A binder for this site on a PAS domain-containing protein from Neorhizobium alkalisoli had to cover nonpolar side chains while accommodating a histidine among them and charges of both signs around them. The site lay mostly on helices, with contributions from strands and a loop. Single substitutions were made in a 91-residue minibinder, each on the best design so far, called the reference. All structures and effects on binding came from computation, and none was measured.

Target sequence: MGIQAIFQPDLSQLGMYAFDVCANKLIGDSAFANIHGLPVDKAANGLSIEFIINRIVDGDRERTAKEVHTAILTGAFIQSQFRVKTESGELKHVGWFGRCLHDADGMPTQFTGGVFDQSKGFVGRH

Starting binder: MKEYKSKKELMEELKKVLEEIVKSENAEKVDKALELLEKSEGVLDEEEIELLKKQLRKIKKSGDKEFIKKLKSYLRVFIIRSEELIKVLEE

Modelled complex:
């Protein structure tokens, strides 16, 4: 029997990203890379949305792709989660949030936000 | 009225038509895409259908090649979504 902890995000463990929708290029910082189980230099040099989606486990892919697409089109704030499988076979639970900015013509431009390790930091343990 | 054998065939055709619009950077296939979206009820939710139709209608009205180039980039995520949906749909 557990006691539900008060949610308090640890900003030192927050990964930041910016996705240039038109260029199909996502840049993530070192915390982003660590949370996703990716090499830091790969995240810093840029990732395609296909690369990100293909690392997500099959059971989460269709839902997450729909969430991202809808958020791009609407510009609405979104917070969600997905599981990635690392090269070692470990599952990592990634929580994420973000919002897509639109230009004056209504075209999506930058999708920015953060990621965090969903599997840790949400439940207080003794 | 043309009918598709399955929801999967419908989504495959929609994906193909959208890819053609993006690759050719012209509005020739927009009416076909709108037709396929009308038939996508029950496969795509209503919000997805209406948002995509809204953008496709802007292309049809404008005919602006530069607007179509911009659309290419954000349709890419829908194309990925359609690929994932196709994988889970039954024949």
């Amino acid at each position: 029997m557990g006691i539900q902890a008060i949610f308090q995000p640890d900003l030192s463990q927050l990964g930041m990203y910016a996705f240039d929708v038109c260029a199909n290029k996502l840049i993530g910082d070192s915390a982003f890379a660590n949370i996703h189980g990716l090499p830091v230099d790969k995240a810093a040099n840029g990732l395609s949305i296909e690369f990100i989606i293909n690392r997500i486990v099959d059971g989460d892919r269709e839902r997450t792709a729909k969430e991202v697409h809808t958020a791009i089109l609407t510009g609405a704030f979104i917070q969600s989660q997905f599981r990635v499988k690392t090269e070692s076979g470990e599952l990592k639970h990634v929580g994420w949030f973000g919002r897509c900015l639109h230009d004056a013509d209504g075209m999506p431009t930058q999708f920015t936000g953060g990621v965090f390790d969903q599997s840790k930091g949400f439940v207080g343990r003794h | 009225m043309k009918e598709y054998k399955s929801k999967k065939e419908l989504m495959e055709e929609l994906k193909k038509v959208l890819e053609e619009i993006v690759k050719s950077e012209n509005a020739e296939k927009v009416d076909k895409a709108l037709e396929l979206l009308e038939k996508s009820e029950g496969v795509l939710d209503e919000e997805e259908i209406e948002l995509l139709k809204k953008q496709l209608r802007k292309i049809k009205k404008s005919g602006d090649k530069e607007f179509i180039k911009k659309l290419k980039s954000y349709l890419r995520v829908f194309i990925i979504r359609s690929e994932e949906l196709i994988k889970v749909l039954e024949e």

The first mutant carried S73G in binder helix 4, where the serine lay against target C22 and hydrogen-bonded to its backbone. The predicted verdict was an improved binder. Glycine only grazed target V21 and C22, but binder Y74 gained packing and a hydrogen bond with target H69, and binder V77 reached target F19. Removing the side chain probably let the helix settle more favorably. S73G was carried forward.

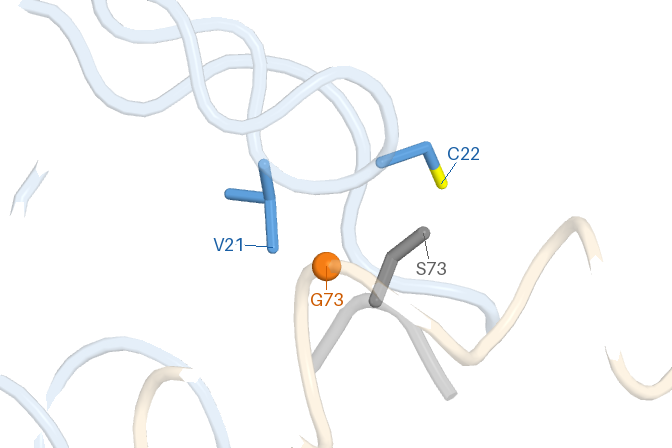
S73G beside target V21 and C22, with the old side chain in gray, the new residue in orange and target residues in blue. These views use one predicted model apiece and draw its polar contacts as dashes; only those that persist from model to model count as bonds in the text.

Q55F replaced a helix 3 glutamine that made only glancing contact with target G106. The model expected binding to hold. The phenylalanine rested on target L73 and P108, but this added nonpolar contact apparently brought no net benefit, and the reference was kept.

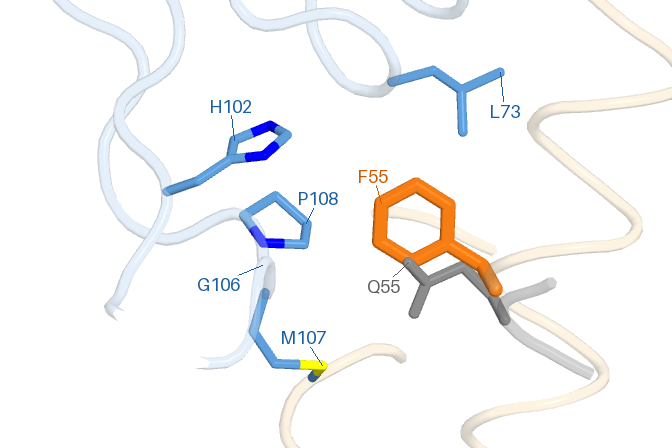
Q55F with target L73, H102, G106, M107 and P108.

L51S, also in helix 3, exchanged a leucine lying against target L73 for a small polar residue. Where this substitution was made, predicted affinity was preserved. Serine still touched L73, and binder E47 gained contact with target T74, suggesting that the bulk of leucine was dispensable here. The reference did not change.

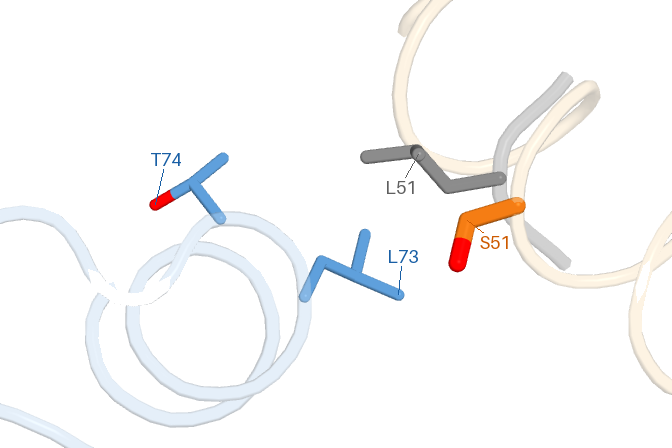
L51S near target L73 and T74.

D45S altered a binder loop aspartate that formed a salt bridge with target K66. The mutant's predicted affinity was compromised. Serine made no lasting contact with the target, so the lost charge pair was the likely cause. D45 was retained.

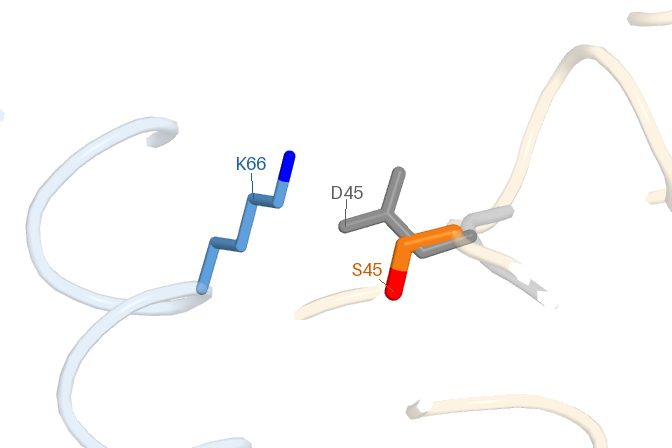
D45S and target K66.

E48L replaced a helix 3 glutamate that, in the reference, lay against target H69 and hydrogen-bonded to it. With E48L, computed binding came out far weaker than for the reference. Leucine contacted target L73 instead, and the hydrogen bond from binder Y74 to H69 also disappeared. The new nonpolar contact probably could not compensate for depriving the histidine of polar partners, and E48 stayed.

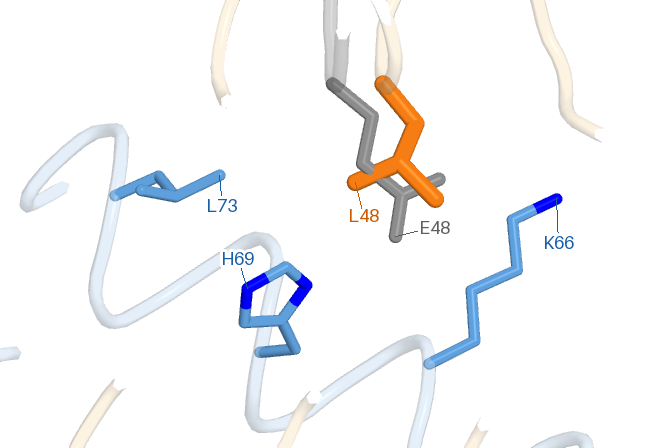
E48L with target K66, H69 and L73.

F78Q put an amide in place of a helix 4 aromatic ring that rested on target H69. Predicted affinity went down sharply. Glutamine kept contact with H69 and added a hydrogen bond to it, but binder V77 lost target F19. The broad, rigid ring may have seated the helix in a way that a flexible polar side chain could not. F78 was kept.

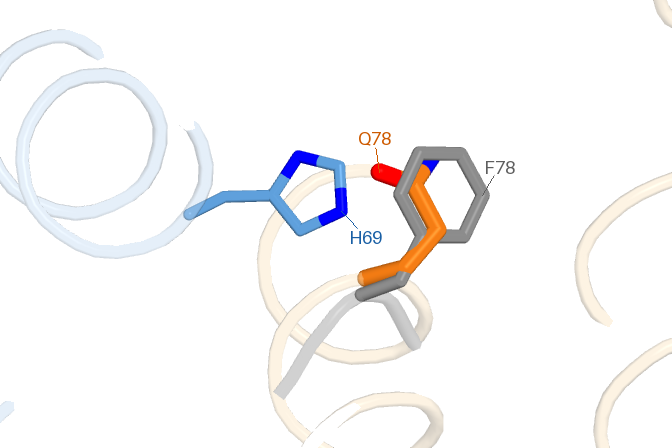
F78Q beside target H69.

E84S shortened and neutralized a helix 4 glutamate that touched target I53, R61, E62 and A65. The computed verdict was an impaired binder. Serine reached only E62, which suggested that the longer side chain supplied useful packing, perhaps helped by its negative charge near R61. The substitution was dropped.

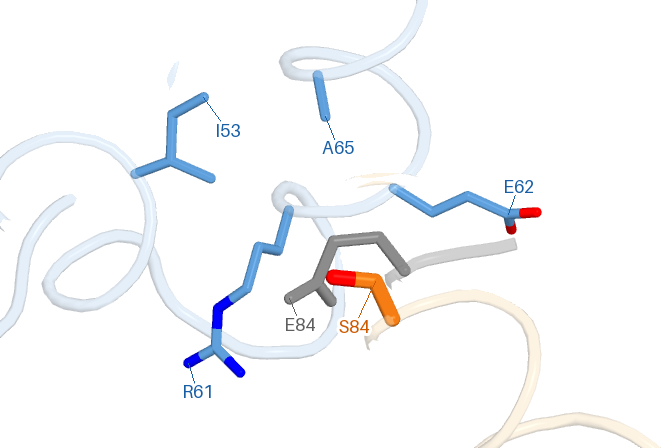
E84S among target I53, R61, E62 and A65.

L85H changed the neighboring helix 4 leucine, which leaned on target E62. For this mutant, the model expected binding to fall. Histidine scarcely reached E62, so the more polar ring probably gave up packing without supplying a polar interaction in return. The reference stood.

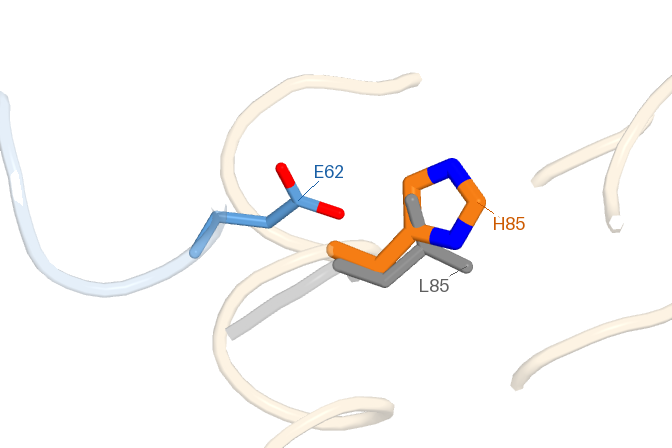
L85H and target E62.

I80V trimmed a helix 4 isoleucine seated against target I49, E50 and I53. Where valine was introduced, predicted affinity climbed. It retained E50 and I53 but not I49, and binder K70 lost its packing against target M107. These contacts did not explain the gain, although the smaller branched side chain may have fitted more easily. I80V joined S73G in the reference.

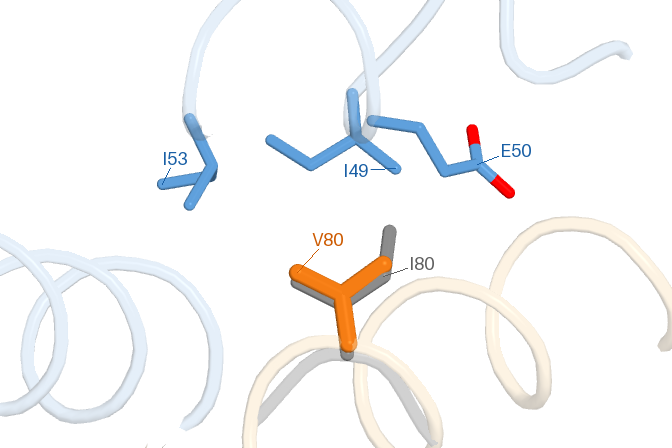
I80V with target I49, E50 and I53.

E84R reversed the charge of the helix 4 glutamate, which now contacted target I53, R61 and E62. Modelled affinity was severely compromised. Arginine touched the same residues but brought a positive charge close to R61, and binder Y74 lost its hydrogen bond to target H69. Repulsion probably contributed to the loss, and the mutant was set aside.

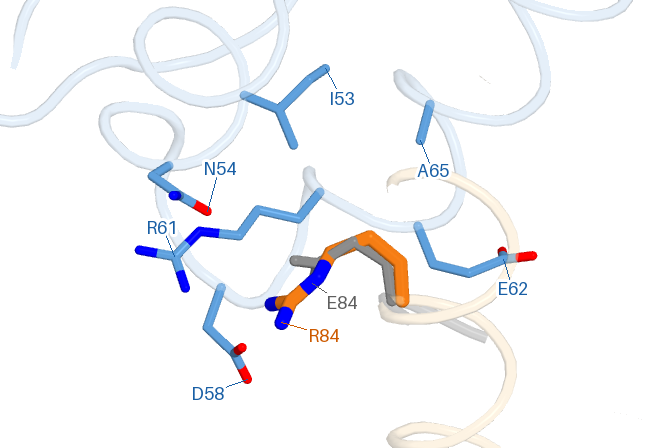
E84R among target I53, N54, D58, R61, E62 and A65.

K70V replaced a helix 4 lysine that only brushed target C22 and M107. With K70V, predicted binding came out about equal to that of the reference. Valine made closer contact with both sulfur-containing residues, but extra packing at this position seemed to matter little. The substitution was not adopted.

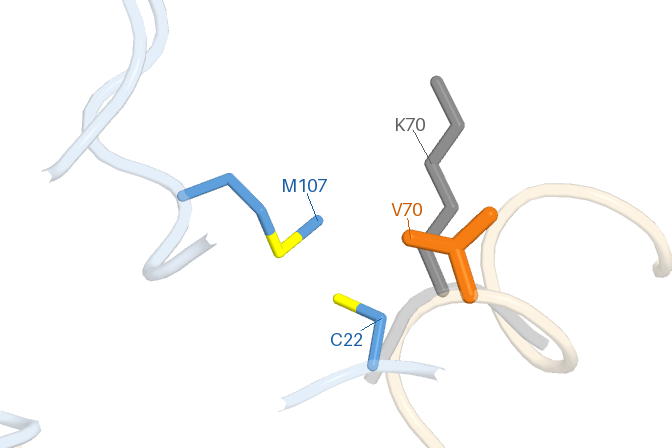
K70V near target C22 and M107.

E84D kept the negative charge but removed a methylene group from the glutamate lying against target I53, R61 and E62. Predicted affinity for this mutant went down steeply. Aspartate retained R61 and E62 and formed a salt bridge with R61, but lost I53. Elsewhere, binder K70 gained a salt bridge with target D103 and contact with M107, binder G73 formed a backbone hydrogen bond with target V21, and binder V77 lost target F19. The helix may have shifted, gaining polar bonds at the expense of nonpolar packing. Taken with the serine and arginine mutants, this suggested that the position needed both the reach and the charge of glutamate, which was kept.

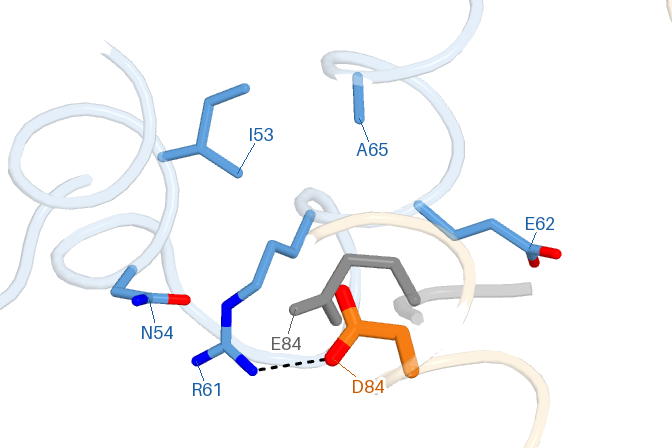
E84D among target I53, N54, R61, E62 and A65.

V77W enlarged a helix 4 valine surrounded by target F19, I49, H69 and I72. The predicted verdict was a greatly impaired binder. Tryptophan kept those neighbors and added target A65 and V68, while binder E84 lost target I53. The indole was probably too large to fit without displacing the helix, so V77 remained.

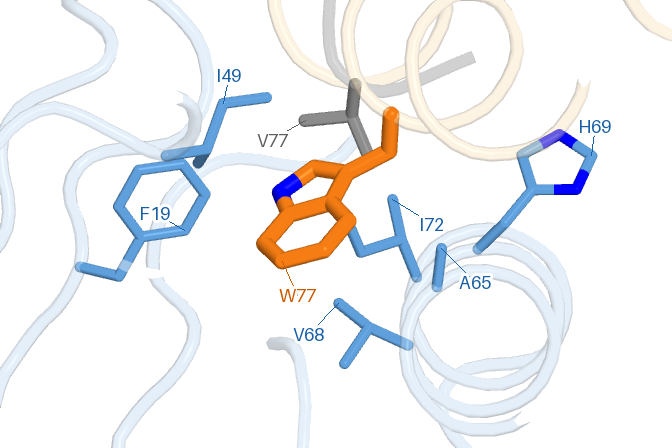
V77W with target F19, I49, A65, V68, H69 and I72.

L52I moved the branch point of a helix 3 side chain that only skimmed target H69 and L73. The model expected binding to rise substantially. Isoleucine settled against both residues. Binder Q55 gained a hydrogen bond to the backbone of target G106, binder K70 regained target M107, and binder R81 exchanged its salt bridge with target E62 for a hydrogen bond to H69. Binder L85 also lost contact with E62. Branching nearer the backbone apparently fitted this surface better and may have adjusted the wider interface. L52I was carried forward with S73G and I80V.

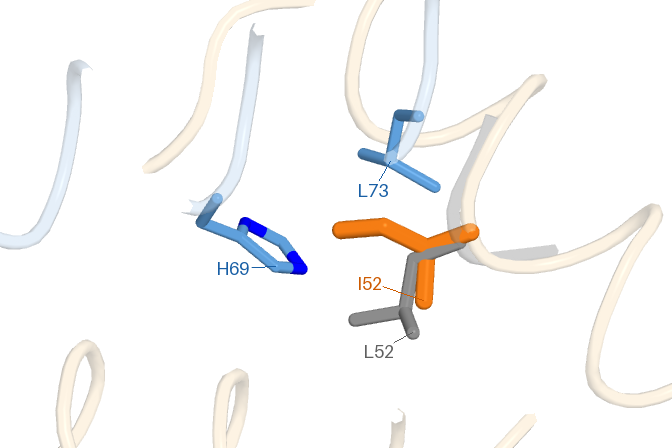
L52I beside target H69 and L73.

Q55F was then made on this reference, in which the glutamine hydrogen-bonded to the backbone of target G106. Here, predicted affinity slipped. Phenylalanine lay against target P108 but could not make that bond. Binder K58 also lost its hydrogen bond to the G106 backbone, and binder Y74 lost contact with P108. The earlier Q55F mutant had probably been neutral because the glutamine then contributed little, whereas it now helped to hold the target loop. Q55 was retained.

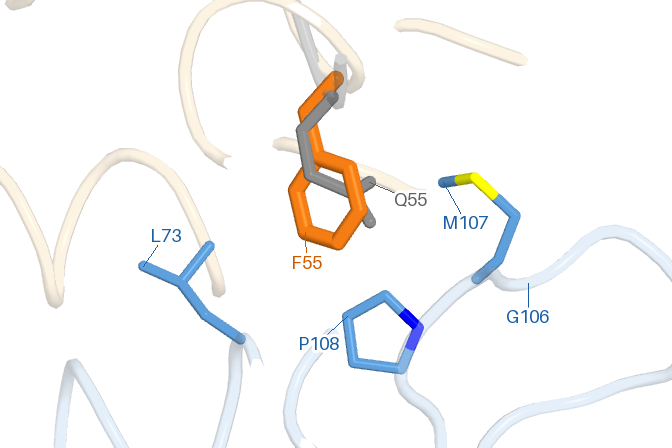
Q55F with target L73, G106, M107 and P108.

R81W replaced a helix 4 arginine that ran along target A65, K66 and H69, hydrogen-bonding to H69 while sitting near the like charge of K66. Computed affinity was compromised. Tryptophan kept those neighbors and added packing and a hydrogen bond with target E62. Binder E48 gained a salt bridge with target K66, and binder Q55 and L85 reached target L73 and E62, respectively. However, the hydrogen bonds from binder positions 81 and 55 to target H69 and G106 were lost, as was the packing of binder I52 on target L73 and binder Y74 on target I72. These losses seemingly outweighed the new contacts and any relief of repulsion, and the reference was unchanged.

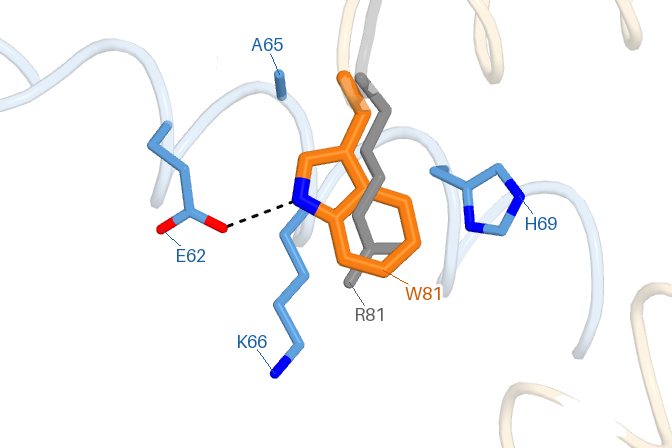
R81W with target E62, A65, K66 and H69.

The best design overall combined L52I, S73G and I80V. It was predicted to bind far better than the starting binder, and its interface was modelled with confidence.

Final binder: MKEYKSKKELMEELKKVLEEIVKSENAEKVDKALELLEKSEGVLDEEEIELIKKQLRKIKKSGDKEFIKKLKGYLRVFIVRSEELIKVLEE

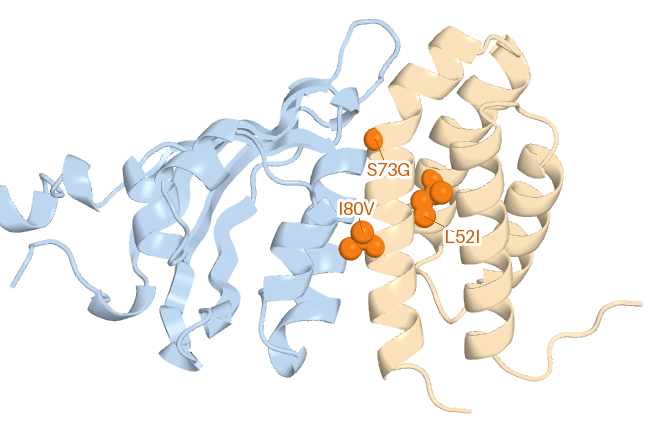
The final complex, with the target in pale blue, the binder in pale orange and the side chains that differ from the start as orange spheres.

Against this target, the predictions favored an interface carried by binder helix 4 and supported by helix 3, with side chains matched to the available space. The preferred residues were glycine at binder position 73, valine at 77 and 80, and isoleucine at 52. Target H69 was best served by a mixture of aromatic packing and polar partners, from binder Y74, F78, E48 and R81. Around this center, the predictions favored aspartate at 45 to pair with target K66, glutamate at 84 to span target I53 and R61, and glutamine at 55 once it could reach the target loop backbone. Leucine was preferred to histidine at binder position 85, while positions 51 and 70 tolerated the substitutions tried.

The predictions argued against tryptophan at binder positions 77 and 81, a shorter or positive side chain at 84, loss of the acids at 45 and 48, and trading the ring at 78 for an amide. Added contacts were a poor guide to predicted affinity when they came at the expense of existing interactions with target F19, I53, H69 or G106.